The target is growth inhibitor PemK from the Parcubacteria group, shown here as a sequence that may be one domain of the protein.

Target sequence: MRKAVNVPNEQDFAMWNNQKINIHSHITRNFYKVREIRWCALGVNIRYEQNGKGGTHQRPVIIFRGFSKEVCWILPLTTSIKKNPYHKLIGVVEGKVSYVILSQIRLIDTKRLNTKIGIISEDMFNEIRKAIRDLI

Starting design, a 65-residue minibinder: MPEPTEEELFEQFQRMGRQAYQAGKSGKVSANLALARGYRDNPDLRRLFTAEEAALLEKILRRAQ

The two are predicted to dock like this:
């Protein structure tokens, strides 16, 4: 079908909806800290919004700002090179050279957060903070 | 010999990232330091980077001194 090309299909959305219900219903929640890199269930989203990858619909994210145990802002990561002014190089994550996607900052419920991958250095995080400020 | 394309350089950089990740598992060097050293040792890779990106890699190298 066309899902490998550009756009999630109806089955992708249906699968994610079931996964989302499970996440919503789960009674436990991971601690998180700002600057952590985490697997995150971003799910299946609309058009150019970042999706999670594969059957689990997860993608690494940087935790950018915490508001409570339940709510934070994150920035998604990508391994795609490129010519996008909103991608900023951050180094190696999970064996791949990775970029943060500044334009896709997002509020999430922290039940979406899974395994800790690592923590970004204070110096790199300050550069990300500056880059976000420069967008406003 | 023809100069590598940007796509070939990016594939080289990703291969270096995988190697850097493995080196980082030893605990003797961080993966990002190993990546920055690979960048330093492969000057053709400069064509991939904005000044900002190059400055990041240079900063990692300076801090290891």
């Amino acid at each position: 079908m066309r899902k490998a090309v550009n756009v999630p299909n109806e089955q992708d959305f249906a699968m994610w909806n079931n996964q989302k219900i499970n996440i919503h219903s789960h009674i436990t929640r991971n601690f998180y800290k700002v600057r952590e890199i985490r697997w995150c269930a971003l799910g299946v989203n609309i058009r150019y919004e970042q999706n999670g990858k594969g059957g689990t619909h997860q993608r690494p994210v940087i935790i950018f700002r915490g508001f409570s145990k339940e709510v934070c802002w994150i920035l998604p990561l990508t391994t795609s090179i490129k010519k996008n002014p909103y991608h900023k190089l951050i180094g190696v994550v999970e064996g791949k050279v990775s970029y943060v996607i500044l334009s896709q900052i997002r509020l999430i419920d922290t039940k979406r957060l899974n395994t800790k991958i690592g923590i970004i250095s204070e110096d790199m995080f300050n550069e990300i903070r500056k880059a976000i400020r420069d967008l406003i | 010999m023809p100069e590598p394309t940007e796509e070939e350089l990016f594939e080289q950089f990703q291969r270096m990232g995988r190697q850097a990740y493995q080196a980082g598992k030893s605990g003797k060097v961080s993966a990002n330091l190993a990546l920055a050293r690979g960048y330093r040792d492969n000057p053709d890779l400069r064509r991939l980077f904005t000044a900002e990106e190059a400055a990041l890699l240079e900063k990692i190298l300076r801090r290891a001194q």

Every structure and every binding outcome described below was computed, not measured, and would need experiments to confirm it.

Trial 1 changed three residues of the starting design together: F10->M + F13->H + E53->K. F10 and F13 sit on the binder's first helix, where F10 packed against the target's I81 and Y99 and F13 against its V97. E53, on the fourth helix, lay against the target's L89. Now, when it comes to F10->M + F13->H + E53->K, binding to the target was predicted to get worse, so the starting design remained the working design. The model gave no reliable placement for the new side chains. One plausible reason is that histidine, more polar than phenylalanine, was a poorer partner for the greasy V97, but the three changes came together and the blame cannot be divided.

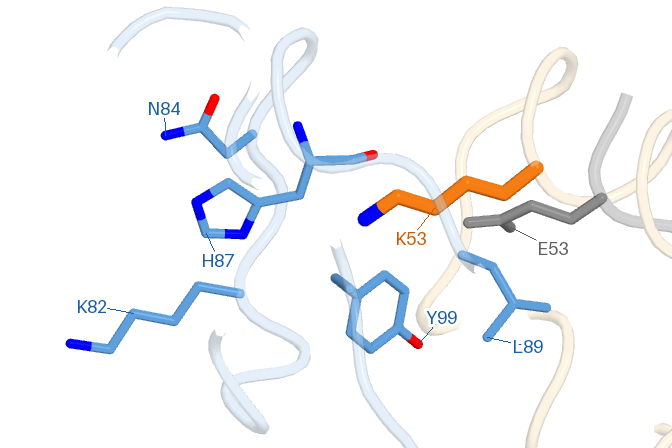
Close-up of E53->K, with the old side chain in gray, the new one in orange and the target's K82, N84, H87, L89 and Y99 in blue. Throughout, dashed lines are the polar contacts of just the one model drawn; the text goes by what most predictions agree on, which may be fewer bonds.

Trial 2 made a single change, A20->L, also on the first helix. A20 made only light contact with the target's V92. Binding of the target by this binder after A20->L was predicted to deteriorate, and the working design kept its alanine. Where the leucine would settle could not be modelled with confidence. Leucine is as water-averse as V92, so polarity is unlikely to be the problem. Its greater size is the likelier one, if the space beside V92 suits only a small side chain.

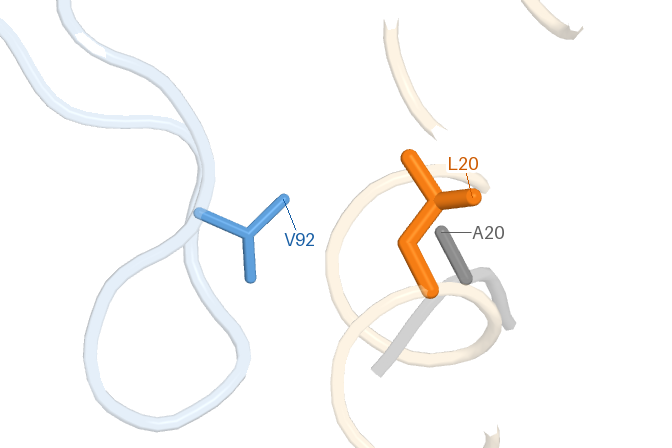
Close-up of A20->L beside the target's V92.

Trial 3 turned to the second helix with L35->F. L35 packed against two valines of the target, V92 and V97. The annotation for L35->F would read: probably a worse binder, by prediction. The working design therefore still had L35. No dependable pose came with the phenylalanine, so its contacts cannot be described. Both side chains are hydrophobic, which again points to size: the bulkier, flat ring may not fit where leucine did.

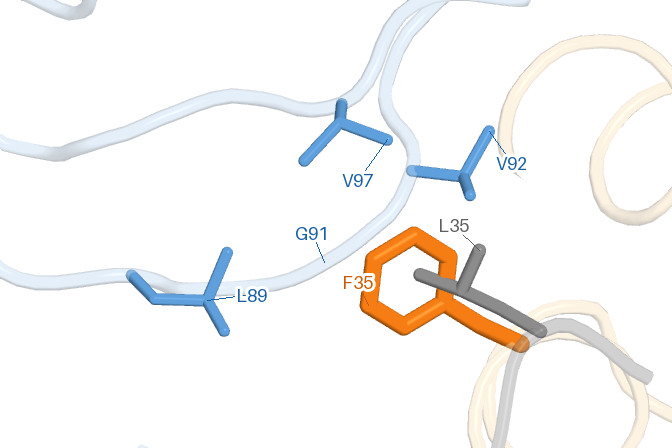
Close-up of L35->F, the variant laid onto the earlier design's pose, with the target's L89, G91, V92 and V97.

Trial 4 paired two changes on the first helix, R18->N + Y21->Q. R18 was only lightly in touch with the target's G95, whereas Y21 packed across V92, E94 and G95. Now, when it comes to R18->N + Y21->Q, binding was predicted to get worse, and neither change was kept. The modelled position of the altered helix was too uncertain to read contacts from. Y21 had the larger contact to lose, and glutamine has no aromatic ring with which to cover V92. That makes it the likelier culprit, though the pair was never split.

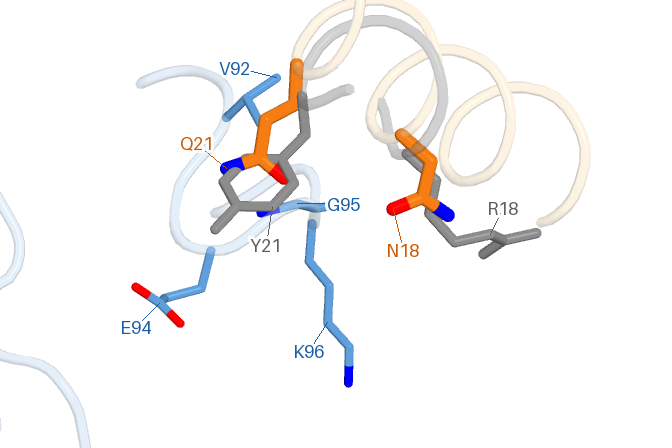
Close-up of R18->N + Y21->Q near the target's V92, E94, G95 and K96.

Trial 5 returned to position 13 with F13->L alone. The phenylalanine packed against the target's V97. Binding of the target by this binder after F13->L was predicted to improve, and the working design now carried L13. The leucine still packed against V97. Elsewhere, the binder's F49 came to rest on the target's L89 and the side chain of E53 formed a hydrogen bond to the backbone of L89, while L56 gave up its own packing there. A smaller side chain that is still hydrophobic seems to suit V97, perhaps by letting the rest of the binder settle differently.

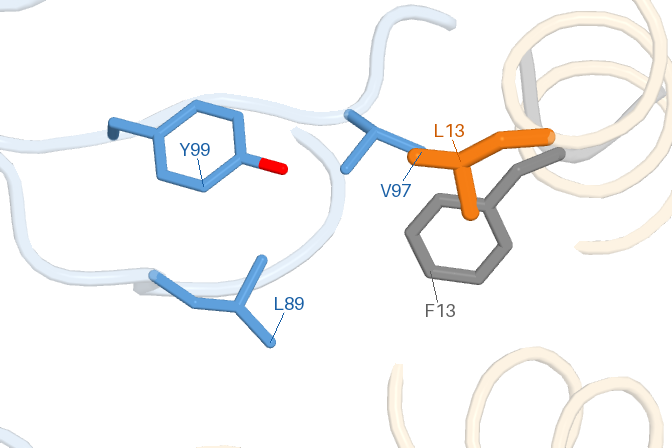
Close-up of F13->L with the target's L89, V97 and Y99.

Trial 6 tested K59->R on the fourth helix. K59 formed a salt bridge with the target's E127. As an annotation, K59->R was probably a neutral change by prediction, and the working design kept its lysine. The arginine made the same salt bridge with E127. Both side chains are long and positively charged, which probably explains why the swap mattered so little.

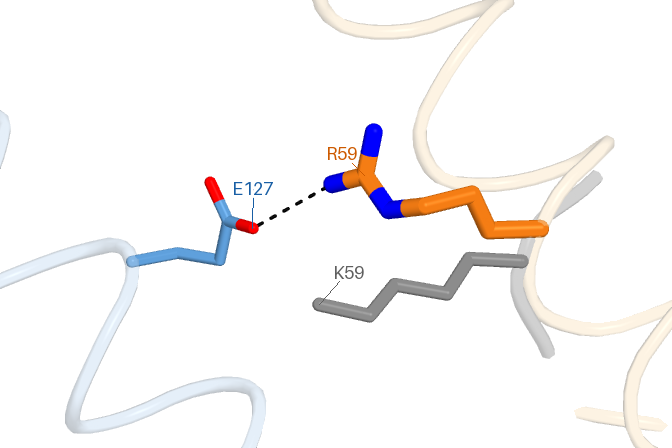
Close-up of K59->R facing the target's E127.

Trial 7 moved further along the fourth helix with R63->Y. R63 formed a salt bridge with the target's D123. Now, when it comes to R63->Y, binding was predicted to get worse, so R63 stayed in the working design. The tyrosine held no lasting contact with the target. A bulky, uncharged aromatic ring is probably a poor match for a negatively charged aspartate.

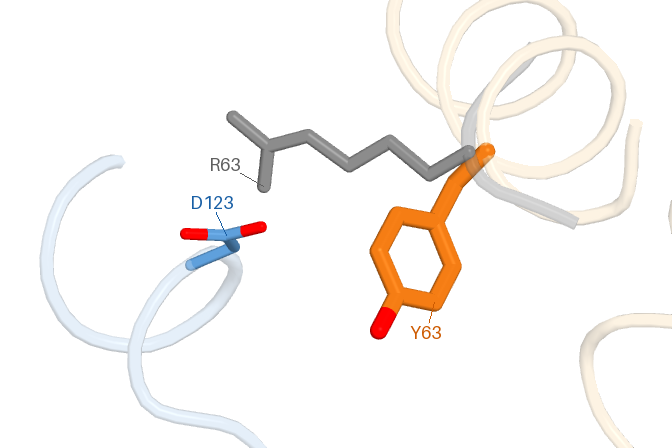
Close-up of R63->Y near the target's D123.

Trial 8 changed E6->H, near the start of the first helix. E6 lightly touched the target's K83. Binding of the target by this binder after E6->H was predicted to remain comparable, and the working design kept E6. The histidine side chain instead made a hydrogen bond to the backbone of I81. The new bond may have offset the loss of a negative charge close to a lysine.

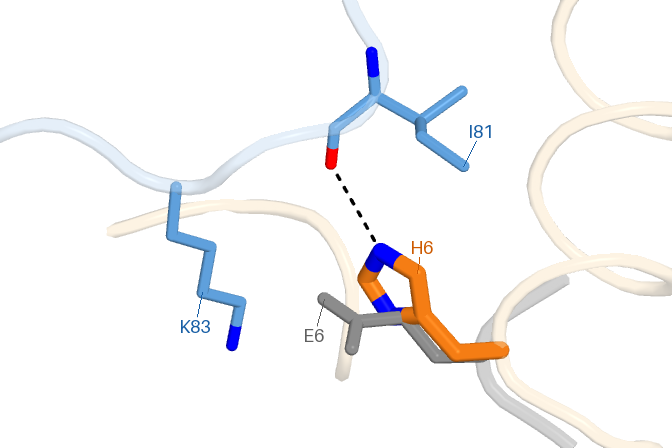
Close-up of E6->H with the target's I81 and K83.

Trial 9 combined L13->F + L48->F + A55->R, the first of these undoing the change already carried forward. L13 packed on the target's V97. L48, on the third helix, made a hydrogen bond to K83 through its own backbone, and A55, on the fourth helix, had no steady contact. The annotation for L13->F + L48->F + A55->R would be: probably a much worse binder, by prediction. None of the three was adopted. No trustworthy pose emerged for any of them. The return of the larger ring at position 13 may have contributed, in keeping with the gain predicted for F13->L, but the two other bulky substitutions could have done as much harm.

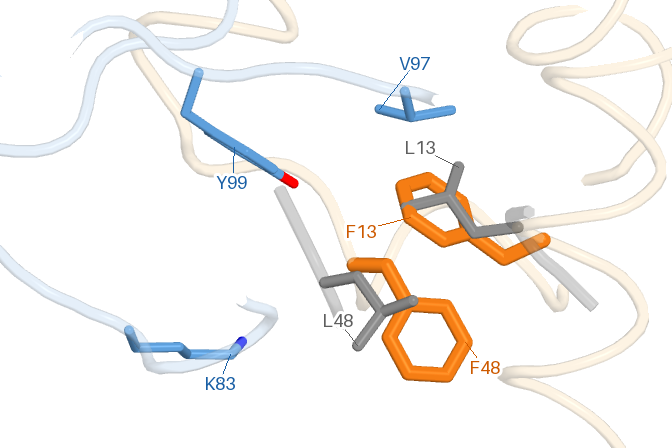
Close-up of L13->F and L48->F with the target's K83, V97 and Y99.

Trial 10 tried E58->R on the fourth helix, at a position with no steady contact with the target. Now, when it comes to E58->R, binding was predicted to stay where it was, and E58 was retained. The arginine also found no lasting partner on the target, yet the salt bridge between the neighboring K59 and the target's E127 disappeared. The contacts do not show why that loss carried no predicted cost.

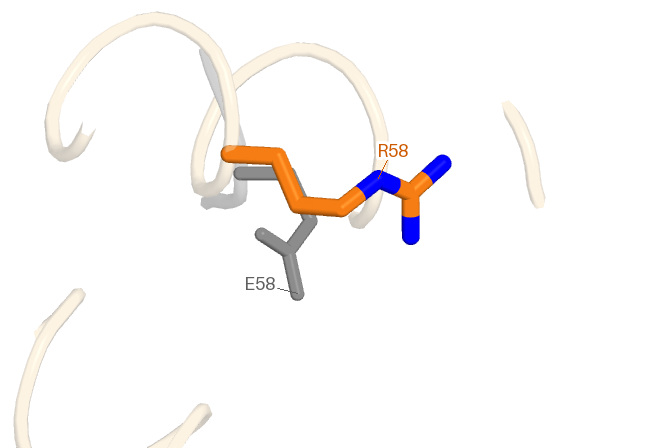
Close-up of E58->R, with no target residue near enough to be drawn.

Trial 11 came back to position 63 with R63->Q. The arginine still formed its salt bridge with the target's D123. Binding of the target by this binder after R63->Q was predicted to remain comparable, and the working design kept the arginine. Glutamine only grazed D123. It cannot form a salt bridge, but it is polar and flexible, which may be why it was tolerated where tyrosine was not. The charge at this position, then, does not look indispensable by itself.

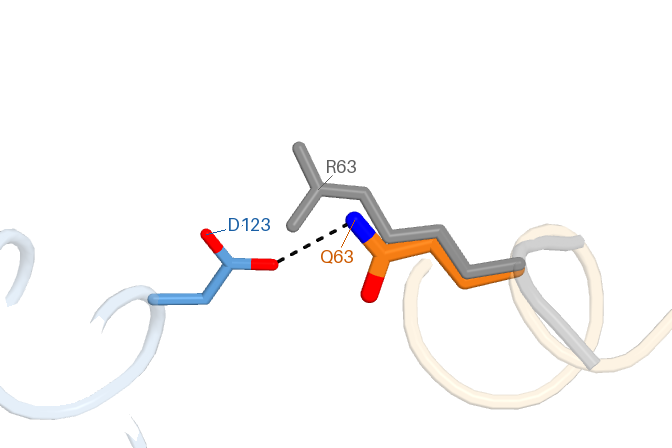
Close-up of R63->Q near the target's D123.

Trial 12 joined Q12->R + G24->A + K59->R. Q12 and G24, both on the first helix, had no steady contact with the target, while K59 was paired with E127. As an annotation, Q12->R + G24->A + K59->R was probably a better binder by prediction, and all three changes entered the working design. R59 kept the salt bridge with E127, R12 and A24 still made no steady contact, and the binder's E6 gained a salt bridge with the target's K83. K59->R had been neutral by itself on this same background, so the gain probably depended on at least one of its companions. Alanine generally favors a helix more than glycine does, which may have helped, but the trial does not isolate it.

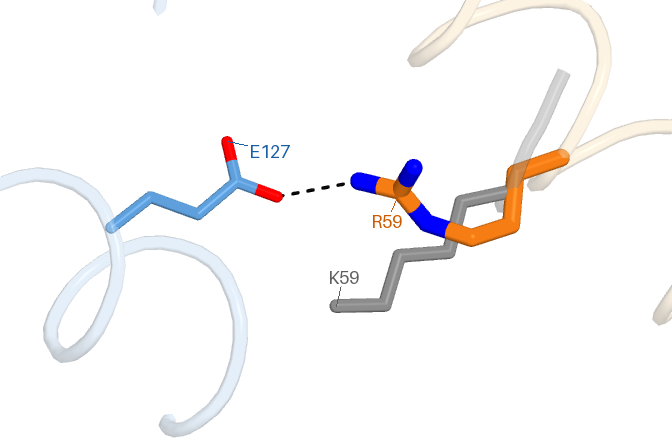
Close-up of K59->R, one of the three changes, facing the target's E127.

Trial 13 made two changes, L48->I + L56->T. L48 had no steady contact in the current model, and L56, on the fourth helix, packed against the target's M124. Now, when it comes to L48->I + L56->T, binding was predicted to get better, and both changes were carried forward. T56 lightly touched K88, L89, M124 and E127, while I48 remained without a steady contact. On the second helix, A31 now packed on V92, and N32 packed on G91 and added a side-chain hydrogen bond to the backbone of I90. F49 lost its packing on L89. Threonine, smaller and more polar than leucine, may suit surroundings that mix charged and greasy residues, though the gain belongs to the pair.

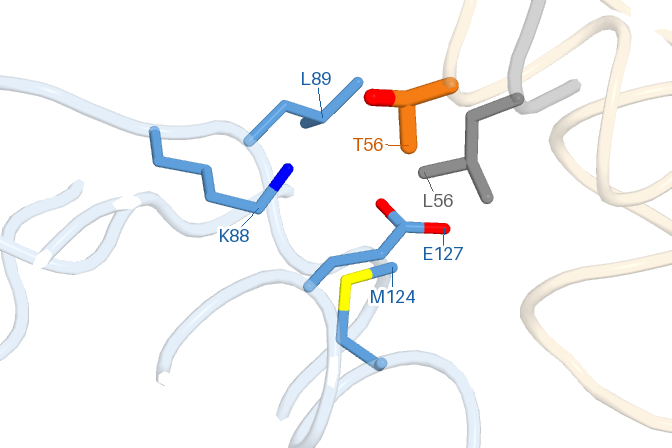
Close-up of L56->T with the target's K88, L89, M124 and E127.

Trial 14 changed Q22->E on the first helix, at a position without steady contact with the target. Binding of the target by this binder after Q22->E was predicted to improve, and E22 joined the working design. The glutamate touched the target no more than the glutamine had. The change adds a negative charge, but the contacts do not explain the benefit.

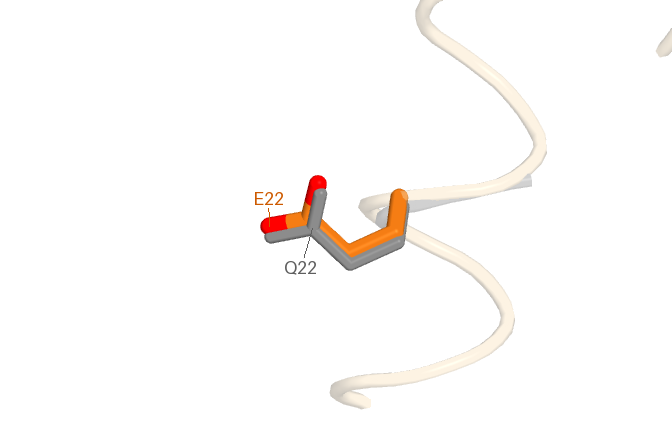
Close-up of Q22->E, with no target residue near enough to be drawn.

Trial 15 combined G17->D + R63->V. G17, on the first helix, lay lightly against the target's V92, G95 and V97. R63 packed on D123 and formed salt bridges with both D123 and E127. The annotation for G17->D + R63->V would be: probably a far worse binder, by prediction. Both original residues stayed. The model could not place either new side chain convincingly. Aspartate brings bulk and charge to a spot beside two valines, and valine cannot pair with acidic residues, so either change may have done the damage.

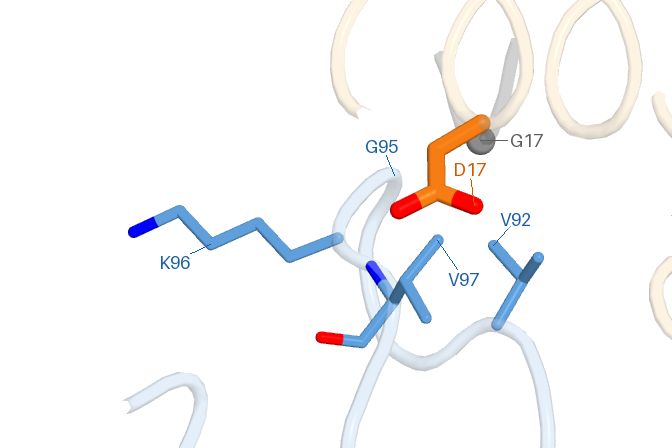
Close-up of G17->D, the variant laid onto the earlier design's pose, with the target's V92, G95, K96 and V97.

Trial 16 paired R18->L + N32->Q. R18 made a backbone-to-backbone hydrogen bond with the target's G95. The side chain of N32 made hydrogen bonds to the backbones of I90 and V92 and packed on G91. Now, when it comes to R18->L + N32->Q, binding was predicted to get much worse, and neither change was kept. The new contacts could not be modelled with confidence. Glutamine has the same polar group as asparagine on a longer chain, so it may not fit the same place, but the effect of R18->L cannot be separated from it.

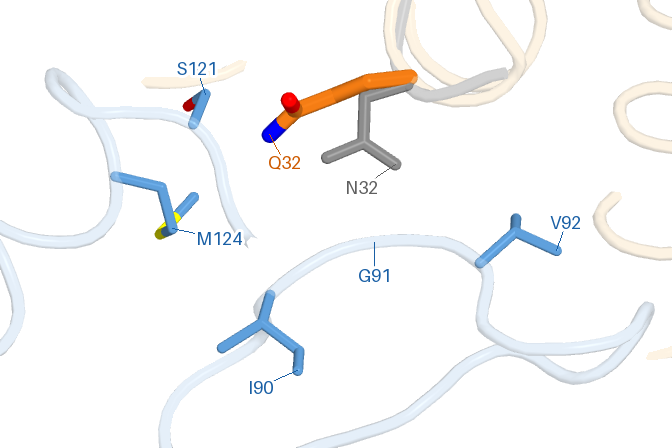
Close-up of N32->Q with the target's I90, G91, V92, S121 and M124.

The best design overall was therefore the one from trial 14, predicted to bind far better than the start. It carries Q12->R, F13->L, Q22->E, G24->A, L48->I, L56->T and K59->R.

Final design: MPEPTEEELFERLQRMGRQAYEAAKSGKVSANLALARGYRDNPDLRRIFTAEEAATLERILRRAQ

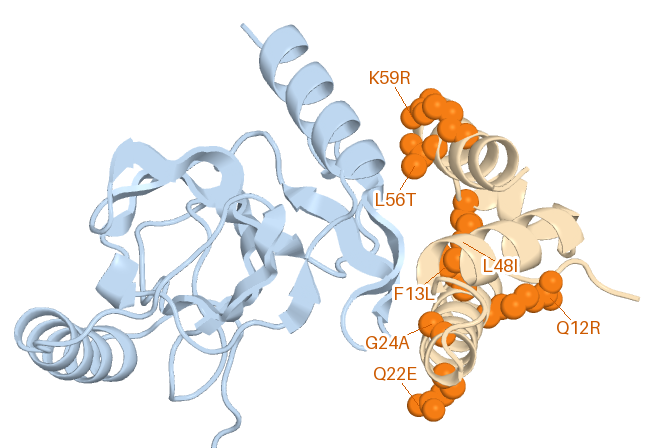
The whole final complex, with the target in pale blue, the binder in pale orange and the side chains that differ from the start as orange spheres.

What this target wants, as far as the predictions go, is a binder that treats its strands and its acidic helix differently. Along the strands, they favor hydrophobic side chains of the right size: L13 against V97, L35 against G91, V92 and V97, and F10 against I81. Leucine was favored over phenylalanine at position 13, and phenylalanine was disfavored at 35. Y21 covers V92, E94 and G95, and its loss coincided with a worse prediction, though R18 changed too. Small residues appear to suit the places where the first helix runs close: A20->L was disfavored, and G17->D was part of a pair that fared far worse. N32 reaches the backbones of I90 and V92, and the predictions favor keeping it, with the caution that N32->Q was tested only alongside R18->L.

On the fourth helix, the predictions favor charges that complement the target's. E52 pairs with K88, and R59 with E127, where lysine served equally well. R63 faces D123 and E127; glutamine was tolerated there, tyrosine was not, and valine was tried only in a failing pair. E53 lies against L89, and T56 sits among K88, L89, M124 and E127. What the predictions advise against is extra bulk beside the valines, or an aromatic ring in place of R63. Finally, Q22->E was favored without touching the target, a reminder that contacts alone do not account for every predicted gain.